The target was the ribosomal silencing factor RsfS from Candidatus Kinetoplastibacterium, possibly represented here by a single domain. Proteins of this family bind the large ribosomal subunit and hinder its joining with the small one. The binder was a nanobody of 117 residues, and both chains were numbered sequentially from their first residue.

Target sequence: MCIDKLQQNIIEILEDLKSQDIVILDTKSNTILFDKMIITTSSSNRHGRAIATNLYKTKNKLNKSIKIEGVENGDWIIVDLEDIVVHIMQKDYRDLYDLESLWNK

Starting nanobody sequence: QVQLVESGGGLVQAGGSLRLSCAASGIDISTYSMAWYRQDPGKQRALVARITEDGGIKYDDSVKGRFTISRDNAKNTVHLQMNSLKPEDTAVYYCNALRIREALAYWGQGTQVTVSS

Folding the sequences together gives this model.
């Protein structure tokens, strides 16, 4: 599956689940070995876990190995789809780490 | 247990210099993006400088040309050389270690920098 199609599938899931403020960043570098990062805001840890669960359930459709971090707490969840890494963050966590600024030139 | 310990803060007159150090234990910083943040009373912590695993560096605009971040992976330390200090640089400074792919973040307890006029 090409990265653009993977991205499109991920975005559709995020939109269907009503996540907020979806941002897509081109993150490929010598030390960051994924091509894209998708950042979105969850309204609660329960909402963030629901998003992560739905991404995981589609792993066969996406034809990707999926690793999930942070699901127990739920405030900042990472769904690692190899070429694309999805960050599902509550607002205060998203503001604190400001991951977007790492690529905002 | 992972621990980040800041040192080198203190009181200095405007125009002076300080060198902050961050000693890490329990992790190998060579695989972490390392940063210095500052915190003003009543505000969220804000990025001052970041140095990535491969040596990429980013500074907040207010400190460019005055501050220099560096890392010594062999000694497991990160430094912030702070030159031409201004009263506006007064804050608590925190060391941060970040592994983006794992949402793994560690923080030090902070060191006070006070710049008098």
């Amino acid at each position: 599956m090409c990265i653009d199609k993977l991205q499109q599938n991920i975005i559709e899931i995020l939109e269907d689940l009503k996540s907020q403020d979806i941002v897509i960043l081109d993150t490929k570098s010598n030390t960051i070995l994924f091509d894209k990062m998708i950042i979105t805001t969850s309204s609660s840890n329960r909402h963030g876990r629901a998003i992560a669960t739905n991404l995981y359930k589609t792993k066969n459709k996406l034809n990707k190995s999926i690793k999930i971090e942070g699901v127990e707490n739920g405030d900042w969840i990472i769904v690692d789809l190899e070429d694309i890494v999805v960050h599902i963050m509550q607002k205060d966590y998203r503001d604190l780490y400001d991951l977007e600024s790492l690529w905002n030139k | 247990q992972v621990q980040l310990v800041e040192s080198g803060g203190g009181l200095v007159q405007a125009g002076g210099s300080l060198r902050l150090s961050c000693a890490a234990s329990g992790i190998d910083i060579s695989t972490y993006s390392m940063a210095w943040y500052r915190q003003d009373p009543g505000k969220q912590r804000a990025l001052v400088a970041r140095i990535t695993e491969d040596g990429g560096i980013k500074y907040d605009d207010s400190v460019k040309g005055r501050f220099t971040i560096s890392r010594d992976n062999a000694k497991n330390t990160v430094h912030l050389q702070m030159n031409s200090l201004k009263p506006e640089d007064t804050a608590v400074y925190y060391c941060n270690a970040l592994r983006i792919r794992e949402a793994l973040a560690y923080w030090g307890q902070g060191t006070q920098v006070t710049v008098s006029s």

All structures, contacts and rankings described here were computed, and none was tested by experiment. Whether any of these designs binds is therefore unknown.

The site on the target combined greasy and polar features. Leu96, Tyr97, Leu99, Leu102 and Trp103 lay in helices, Trp76, Ile78, Asp80 and Val85 in strands, and Asn30, Thr31 and Phe34 in loops. In the starting model, the binder's third CDR loop supplied much of the interface. Its Arg101 rested against Phe34, formed a salt bridge with Asp80 and hydrogen-bonded to the backbone of Glu82, while Ala103 sat against Trp76 and Ile78, Ile100 against Leu102, and Ala105 against Tyr97. From the second CDR loop, Arg50 met Leu102, Asp54 met Thr31, and Lys58 hydrogen-bonded to the backbone of Asn104. The framework residues Gln44 and Trp107 contacted Leu96, and Trp107 also reached Tyr97. This design was the first parent.

With Asp54Gln and Arg101Trp, predicted binding held about steady, and the parent was retained. In the second CDR loop, Gln54 gave up the contact with Thr31 for a marginal one with Asn30. In the third, Trp101 lost the salt bridge to Asp80 and the bond to Glu82, but lay against Phe34 and Trp103. The Lys58 hydrogen bond also disappeared. The new aromatic contacts may have offset the lost polar ones.

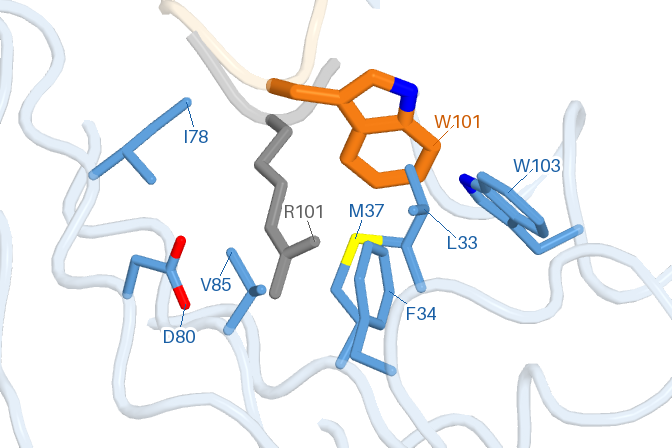
Close-up of Arg101Trp, with the old side chain in gray, the new one in orange and target residues, including Phe34, Asp80 and Trp103, in blue. In every panel, a dashed line is a polar contact in that particular model; the text counts only contacts that most of the models share.

Benchmarked against the parent, the variant with Leu98Gly and Arg101Phe ranked lower for predicted binding and was set aside. Both positions lie in the third CDR loop, where Leu98 had grazed Trp76, Tyr97 and Leu99. The variant could not be placed reliably, so its new contacts cannot be read. Glycine has no side chain to offer these neighbours, and phenylalanine cannot pair with Asp80, which may have contributed.

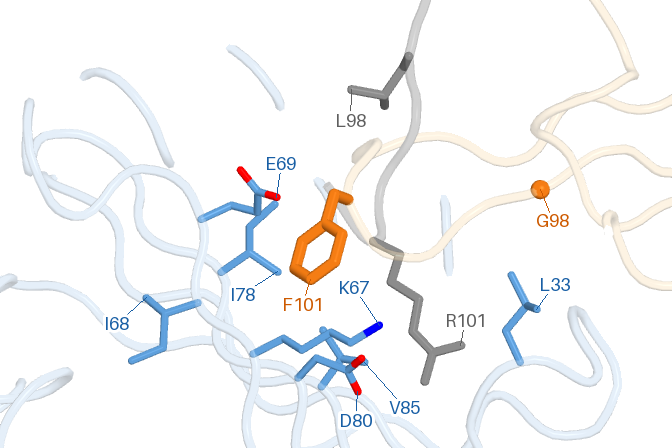
Close-up of Arg101Phe and Leu98Gly, with target residues including Leu33, Glu69, Asp80 and Val85.

As long as Arg101Asp, Glu102Ser and Ala103Leu were included, the binder was predicted to underperform the parent, which stayed in place. These three neighbours in the third CDR loop had faced Phe34 and Asp80 (Arg101), the edges of Glu69 and Ile78 (Glu102), and Trp76 and Ile78 (Ala103). No dependable model of the altered interface emerged. One likely factor was charge, since Asp101 would have replaced an attraction to the target's Asp80 with a repulsion.

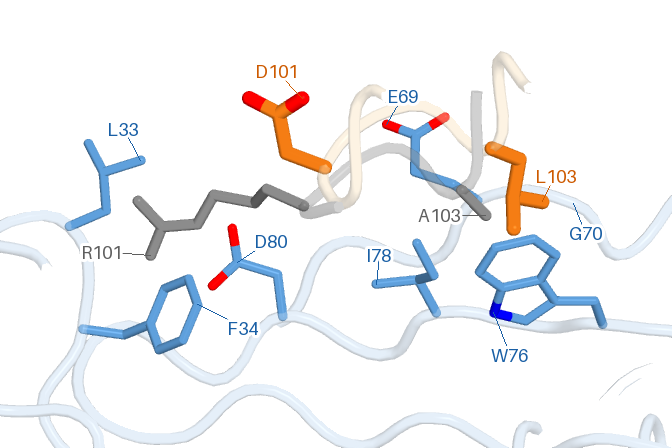
Close-up of Arg101Asp and Ala103Leu, with target residues including Phe34, Trp76, Ile78 and Asp80.

Arg50Tyr, Ile100Leu and Glu102Leu together appeared, by computation, to compromise binding, and the parent was kept. Arg50 in the second CDR loop and Ile100 in the third had both rested on Leu102 of the target, while Glu102 had made only marginal contact with Glu69 and Ile78. Because the variant's position was uncertain, the contacts do not explain the result, nor can it be assigned to any one of the three changes.

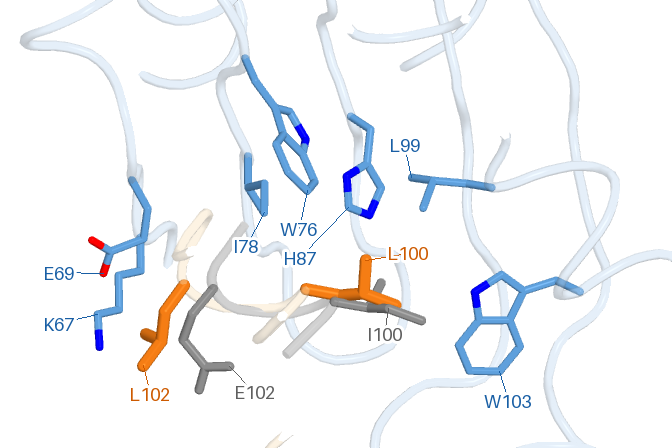
Close-up of Ile100Leu and Glu102Leu, with target residues including Glu69, Trp76, Leu99 and Trp103.

With Asp54Val and Arg101Lys, predicted binding weakened, and the parent again stood. Asp54 had contacted Thr31, and Arg101 had engaged Phe34, Asp80 and the backbone of Glu82. Lysine preserves the positive charge opposite Asp80, so loss of charge at position 101 cannot account for the decline. The replacement contacts were not resolved with any confidence, and the cause remains open.

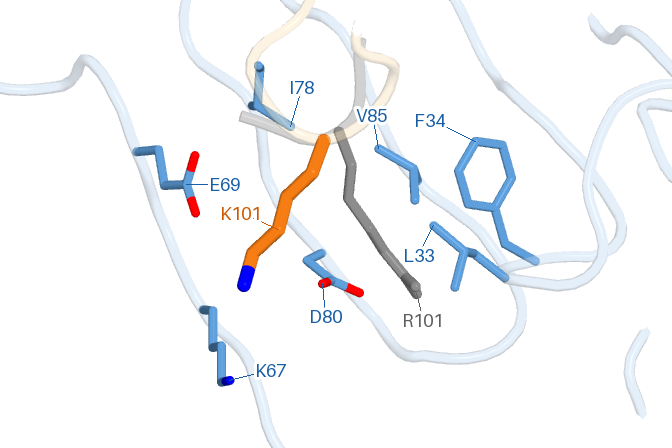
Close-up of Arg101Lys, with target residues including Phe34, Glu69, Asp80 and Val85.

Benchmarked against the parent, the variant with Lys58Gln, Ile100Thr and Glu102Arg ranked about equally for predicted binding and was not carried forward. Gln58 exchanged the hydrogen bond to Asn104 for slight contact with Asp98 and Ser101, and Thr100 moved from Leu102 to Leu99. Arg102 formed a salt bridge with Glu69, which Glu102 had only skirted. Elsewhere, Arg50 gained a hydrogen bond to the backbone of Tyr97, and Thr52 settled against Leu102. The pairing of opposite charges at Glu69 may have balanced what was lost.

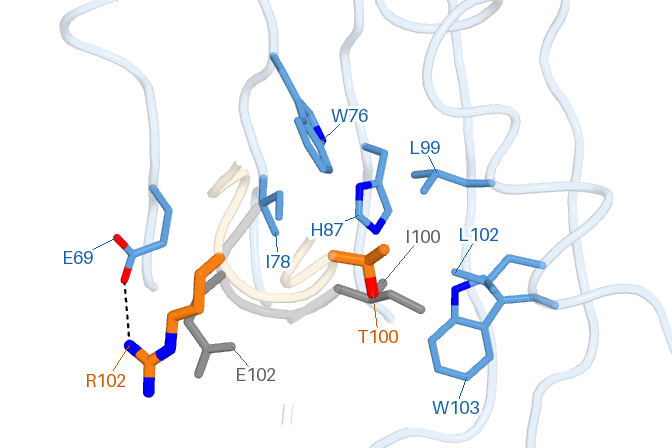
Close-up of Ile100Thr and Glu102Arg, with target residues including Glu69, Leu99, Leu102 and Trp103.

As long as Glu53Asn and Ala103Ile were included, the binder was expected to underperform the parent, which was retained. Glu53, in the second CDR loop, had only brushed Thr31, whereas Ala103 had sat directly against Trp76 and Ile78. The model gave no trustworthy placement for the variant. The extra bulk of isoleucine may have been hard to fit at position 103, although Glu53Asn was changed at the same time.

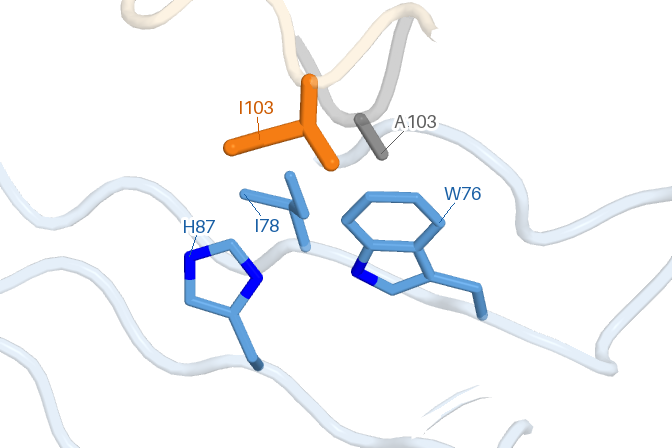
Close-up of Ala103Ile, with the variant laid onto the parent's pose and target residues Trp76, Ile78 and His87.

Ile100Asn and Ala105Thr appeared in the predictions to compromise binding, so the parent did not change. Both residues belong to the third CDR loop, where Ile100 had faced Leu102 and Ala105 had faced Tyr97. The new interface could not be modelled with confidence. Asparagine is a poor match for a leucine neighbour, which may have hurt, although the combination containing Thr100 had been tolerated.

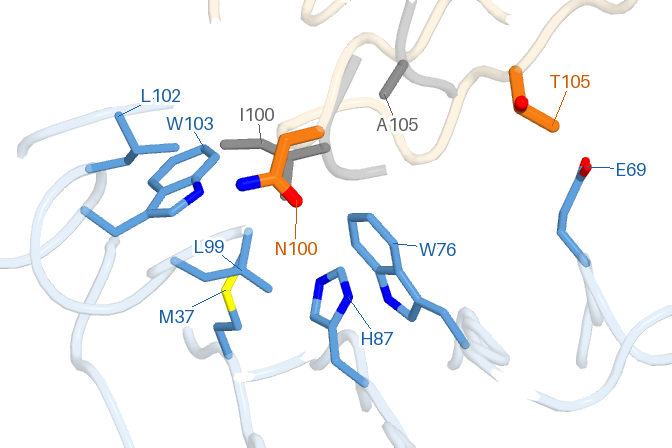
Close-up of Ile100Asn and Ala105Thr, with target residues including Trp76, Leu99, Leu102 and Trp103.

With Glu53Leu and Arg99Asn, predicted binding improved, and this variant became the parent. Leu53 made firm contact with Thr31, where Glu53 had made little. In the third CDR loop, Arg99 had lacked a steady partner, and Asn99 came just within reach of Trp76. Arg50 gained hydrogen bonds to Ser101 and to the backbone of Tyr97, and the backbone of Ile100 gained one to His87, while Lys58 lost its bond to Asn104. These added hydrogen bonds may have helped, but the two mutations cannot be separated.

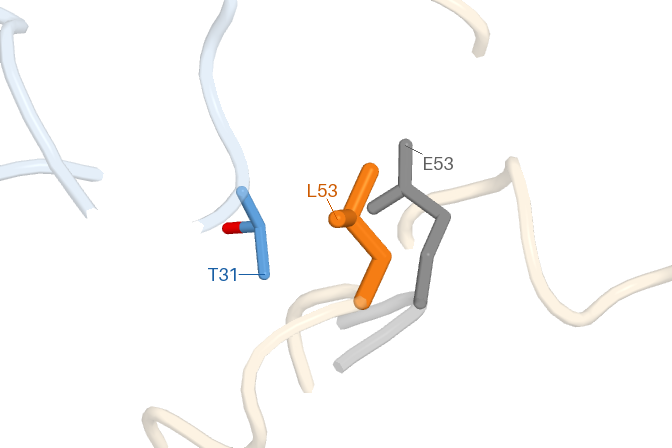
Close-up of Glu53Leu, with target residue Thr31.

Benchmarked against this new parent, the variant with Ser33Ile and Gly56Leu ranked higher for predicted binding and was carried forward. Position 33, in the first CDR loop, was only lightly in contact with Leu102 both before and after. Gly56, in the second, had no steady partner, whereas Leu56 came close to Leu102. Ile100 also gained contact with Leu99. The additional hydrophobic surface probably suited this leucine-rich part of the target.

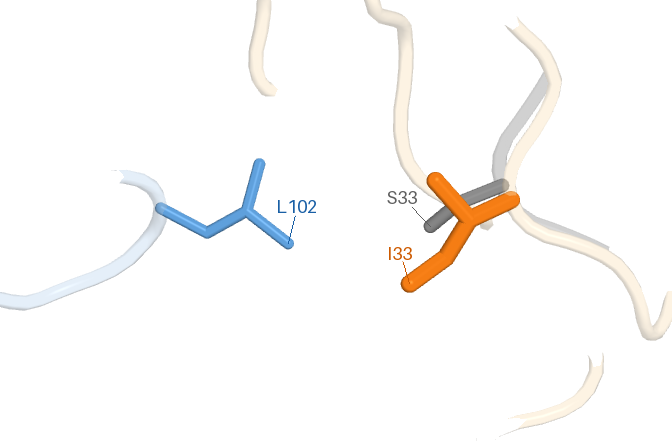
Close-up of Ser33Ile, with target residue Leu102.

As long as Ile33Asp and Asp54Ser were included, the binder was predicted to underperform the parent, which was kept. Asp33 lost the light contact with Leu102 that Ile33 had made. Ser54, by contrast, formed a hydrogen bond to the backbone of Asn30, where Asp54 had merely approached Ser29, Asn30 and Thr31. A charged side chain beside Leu102 was a plausible liability, and the new bond evidently did not make up the difference.

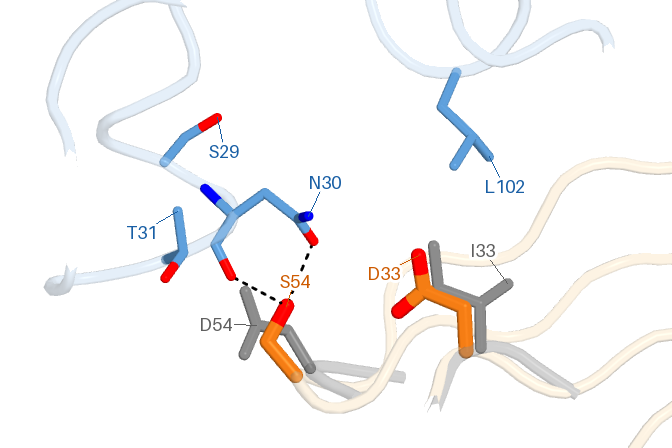
Close-up of Asp54Ser and Ile33Asp, with target residues Ser29, Asn30, Thr31 and Leu102.

Leu56Arg, Leu98Asp and Leu104Phe together appeared to compromise predicted binding severely, and the parent was retained. Leu98 had rested on Trp76 and Tyr97, while Leu56 and Leu104 had lain near Leu102 and Trp76 respectively. The variant's own contacts could not be established. Two of the changes would have put charge among hydrophobic neighbours, a likely penalty, though the share of each is unknown.

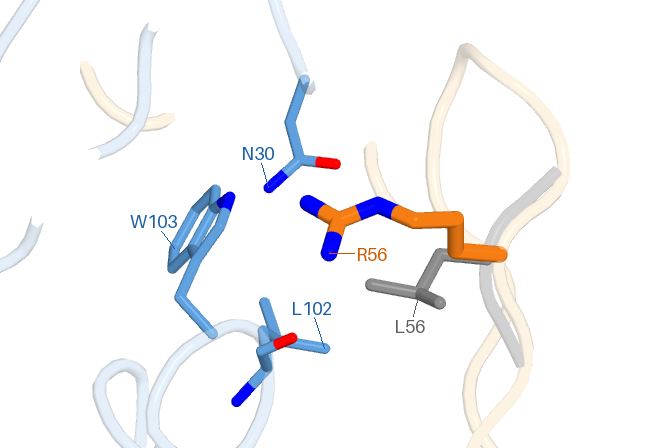
Close-up of Leu56Arg, with the variant laid onto the parent's pose and target residues Asn30, Leu102 and Trp103.

With Thr52Ser, Lys58Tyr and Arg101Leu, predicted binding improved, and the variant became the parent. Ser52 kept the same slight contact with Leu102 as Thr52. Tyr58 rested on Ser101, which Lys58 had only approached. Leu101 surrendered the salt bridge to Asp80 but kept Phe34 and added Val85, and Ile33 now lay firmly against Leu102. Better hydrophobic matching may have outweighed the lost charge pair.

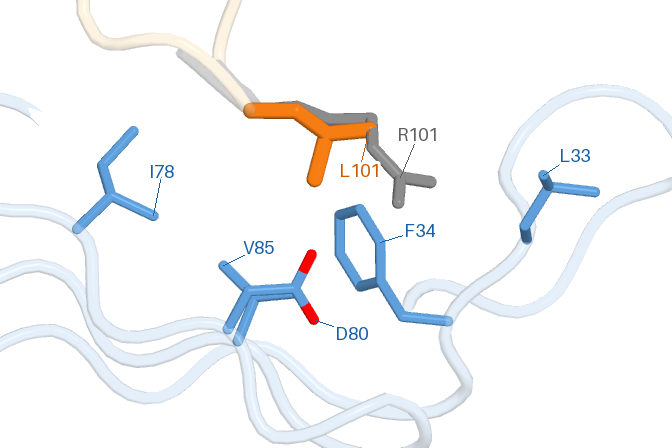
Close-up of Arg101Leu, with target residues Leu33, Phe34, Ile78, Asp80 and Val85.

Benchmarked against the parent, the variant with Arg50Asn, Leu53Glu, Asp54Thr and Glu102Arg ranked higher for predicted binding and replaced it. Asn50 kept its contact with Leu102 but lost Arg50's hydrogen bonds to the backbones of Tyr97 and Asp98. Glu53 retreated to light contact with Thr31 and Leu33. Thr54 replaced a hydrogen bond to Ser29 with one to the backbone of Asn30, and also lay against that residue. Arg102 formed a salt bridge with Glu69, Leu56 gained Trp103, and Ile100 gained Trp76. The opposite charges at Glu69 offer one reasonable explanation, but four changes arrived together.

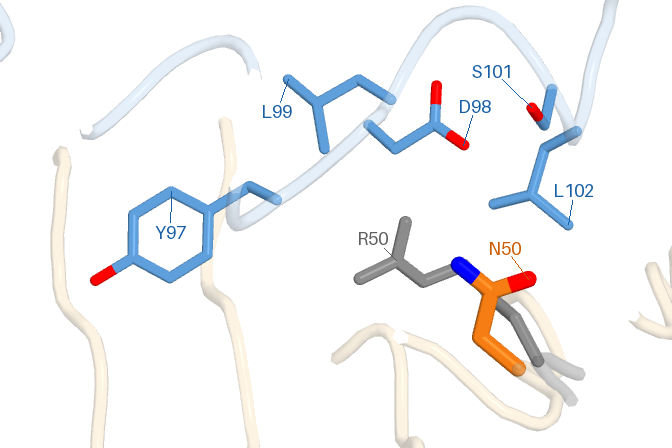
Close-up of Arg50Asn, with target residues Tyr97, Asp98, Leu99, Ser101 and Leu102.

As long as Ser52Thr, Thr54Asp and Ile57Thr were included, the binder was predicted to fall far short of the parent, which remained. All three positions lie in the second CDR loop. Thr52 touched Leu102 as lightly as Ser52 had, Asp54 lost the hydrogen bond to Asn30, and Thr57 lost Ile57's slight contact with Leu102. Losing the Thr54 contacts may have mattered, yet these changes seem small beside so large a predicted drop.

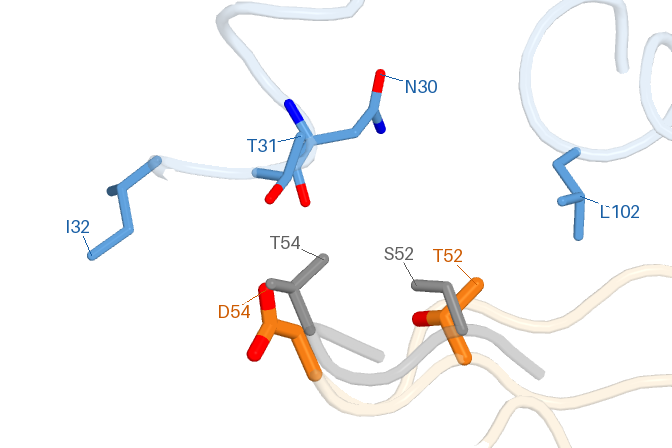
Close-up of Thr54Asp and Ser52Thr, with target residues Asn30, Thr31, Ile32 and Leu102.

Leu56Val and Leu101Phe together appeared to compromise predicted binding severely, and the parent was kept. Val56 still met Asn30 but no longer Leu102 or Trp103, and Phe101 held Leu33 and Phe34 but lost Val85. Asn50 gained a hydrogen bond to Ser101, while the backbone bond from Ile100 to His87 was lost. The shorter valine side chain probably accounts for part of the lost hydrophobic contact.

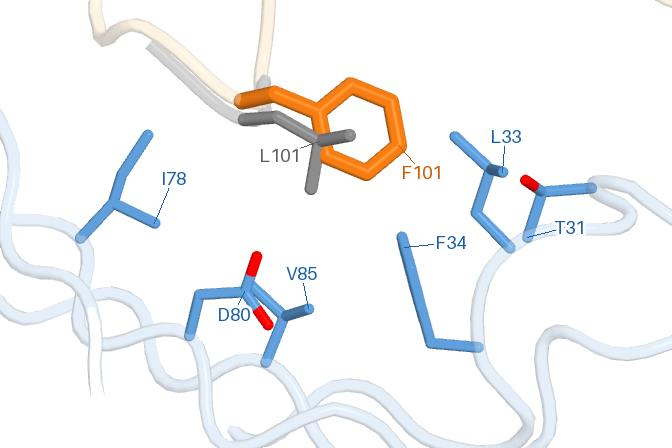
Close-up of Leu101Phe, with target residues including Leu33, Phe34, Asp80 and Val85.

With Asn50Arg, Ile57Thr, Tyr58Gly and Arg102Glu, predicted binding weakened greatly, and the parent stood. Arg50 kept Leu102 and gained hydrogen bonds to Ser101 and to the backbones of Tyr97 and Asp98. Against this, Thr57 lost its touch on Leu102, Gly58 lost Ser101 and Leu102, and Glu102 replaced the salt bridge to Glu69 with a weak approach. Leu56 also lost Trp103, and Ile100 lost Trp76 and Leu99. Like charges at position 102 and Glu69 may have contributed.

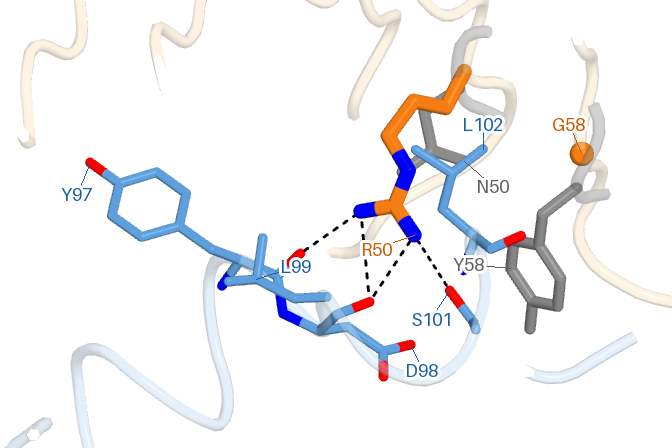
Close-up of Asn50Arg and Tyr58Gly, with target residues Tyr97, Asp98, Leu99, Ser101 and Leu102.

Benchmarked against the parent, the variant with Ser52Thr and Leu56Phe ranked far lower for predicted binding and was not adopted. Thr52 made fuller contact with Leu102, and Phe56 kept Asn30 and Leu102 but lost Trp103. Trp107 gained Tyr97, while the backbone bond from Ile100 to His87 vanished. The larger aromatic ring may have fitted less well at position 56, but the modest contact changes do not explain the size of the drop.

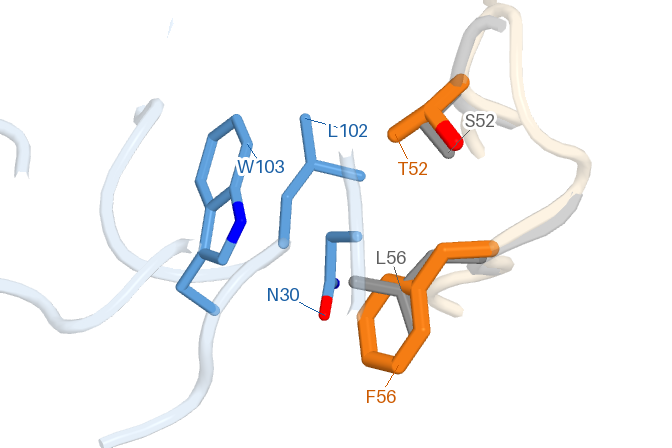
Close-up of Leu56Phe and Ser52Thr, with target residues Asn30, Leu102 and Trp103.

The best design overall was therefore the parent established by Arg50Asn, Leu53Glu, Asp54Thr and Glu102Arg. It was predicted to bind far better than the starting nanobody, and its interface was modelled with confidence.

Final nanobody sequence: QVQLVESGGGLVQAGGSLRLSCAASGIDISTYIMAWYRQDPGKQRALVANISETGLIYYDDSVKGRFTISRDNAKNTVHLQMNSLKPEDTAVYYCNALNILRALAYWGQGTQVTVSS

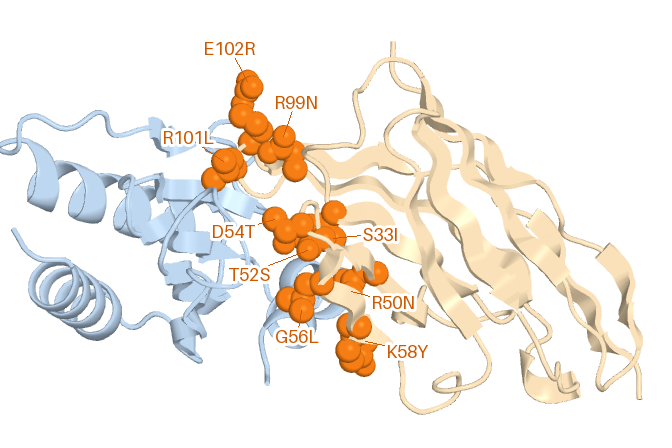
The whole final complex, with the target in pale blue, the binder in pale orange and the side chains that differ from the start shown as orange spheres.

Taken together, the predictions favored a binder that laid a hydrophobic surface across this site and placed a few polar groups precisely. Every round combined mutations, so each lesson about a single position remains provisional. At the helical face, Ile33, Leu56 and Tyr58 covered Leu102 and its surroundings. Charge at position 33 or 56 accompanied losses, as did valine or phenylalanine at 56 and glycine at 58. In the third CDR loop, Leu98 and Ile100 served Trp76 and its hydrophobic neighbours, and Leu101 suited Phe34 and Val85. At position 101, tryptophan was tolerated in one combination, whereas phenylalanine, lysine and aspartate appeared only in weaker ones.

Small residues were favored at 103 and 105, since the combinations with leucine or isoleucine at 103, or threonine at 105, all ranked lower. Arg102 was the clearest polar preference: its salt bridge with Glu69 appeared in one neutral and one improved combination, and reversing the charge accompanied a large loss. Thr54 bonded well to the backbone of Asn30, but a similar bond from Ser54 did not rescue its variant. Position 53 was less decisive, as both leucine and glutamate featured in improved designs. Nor were more hydrogen bonds enough, for Arg50 regained several in a much weaker combination. For this target, the predictions favored matched hydrophobic contact and a positive charge facing Glu69, and advised against charge near Leu102 or added bulk beside Trp76 and Ile78.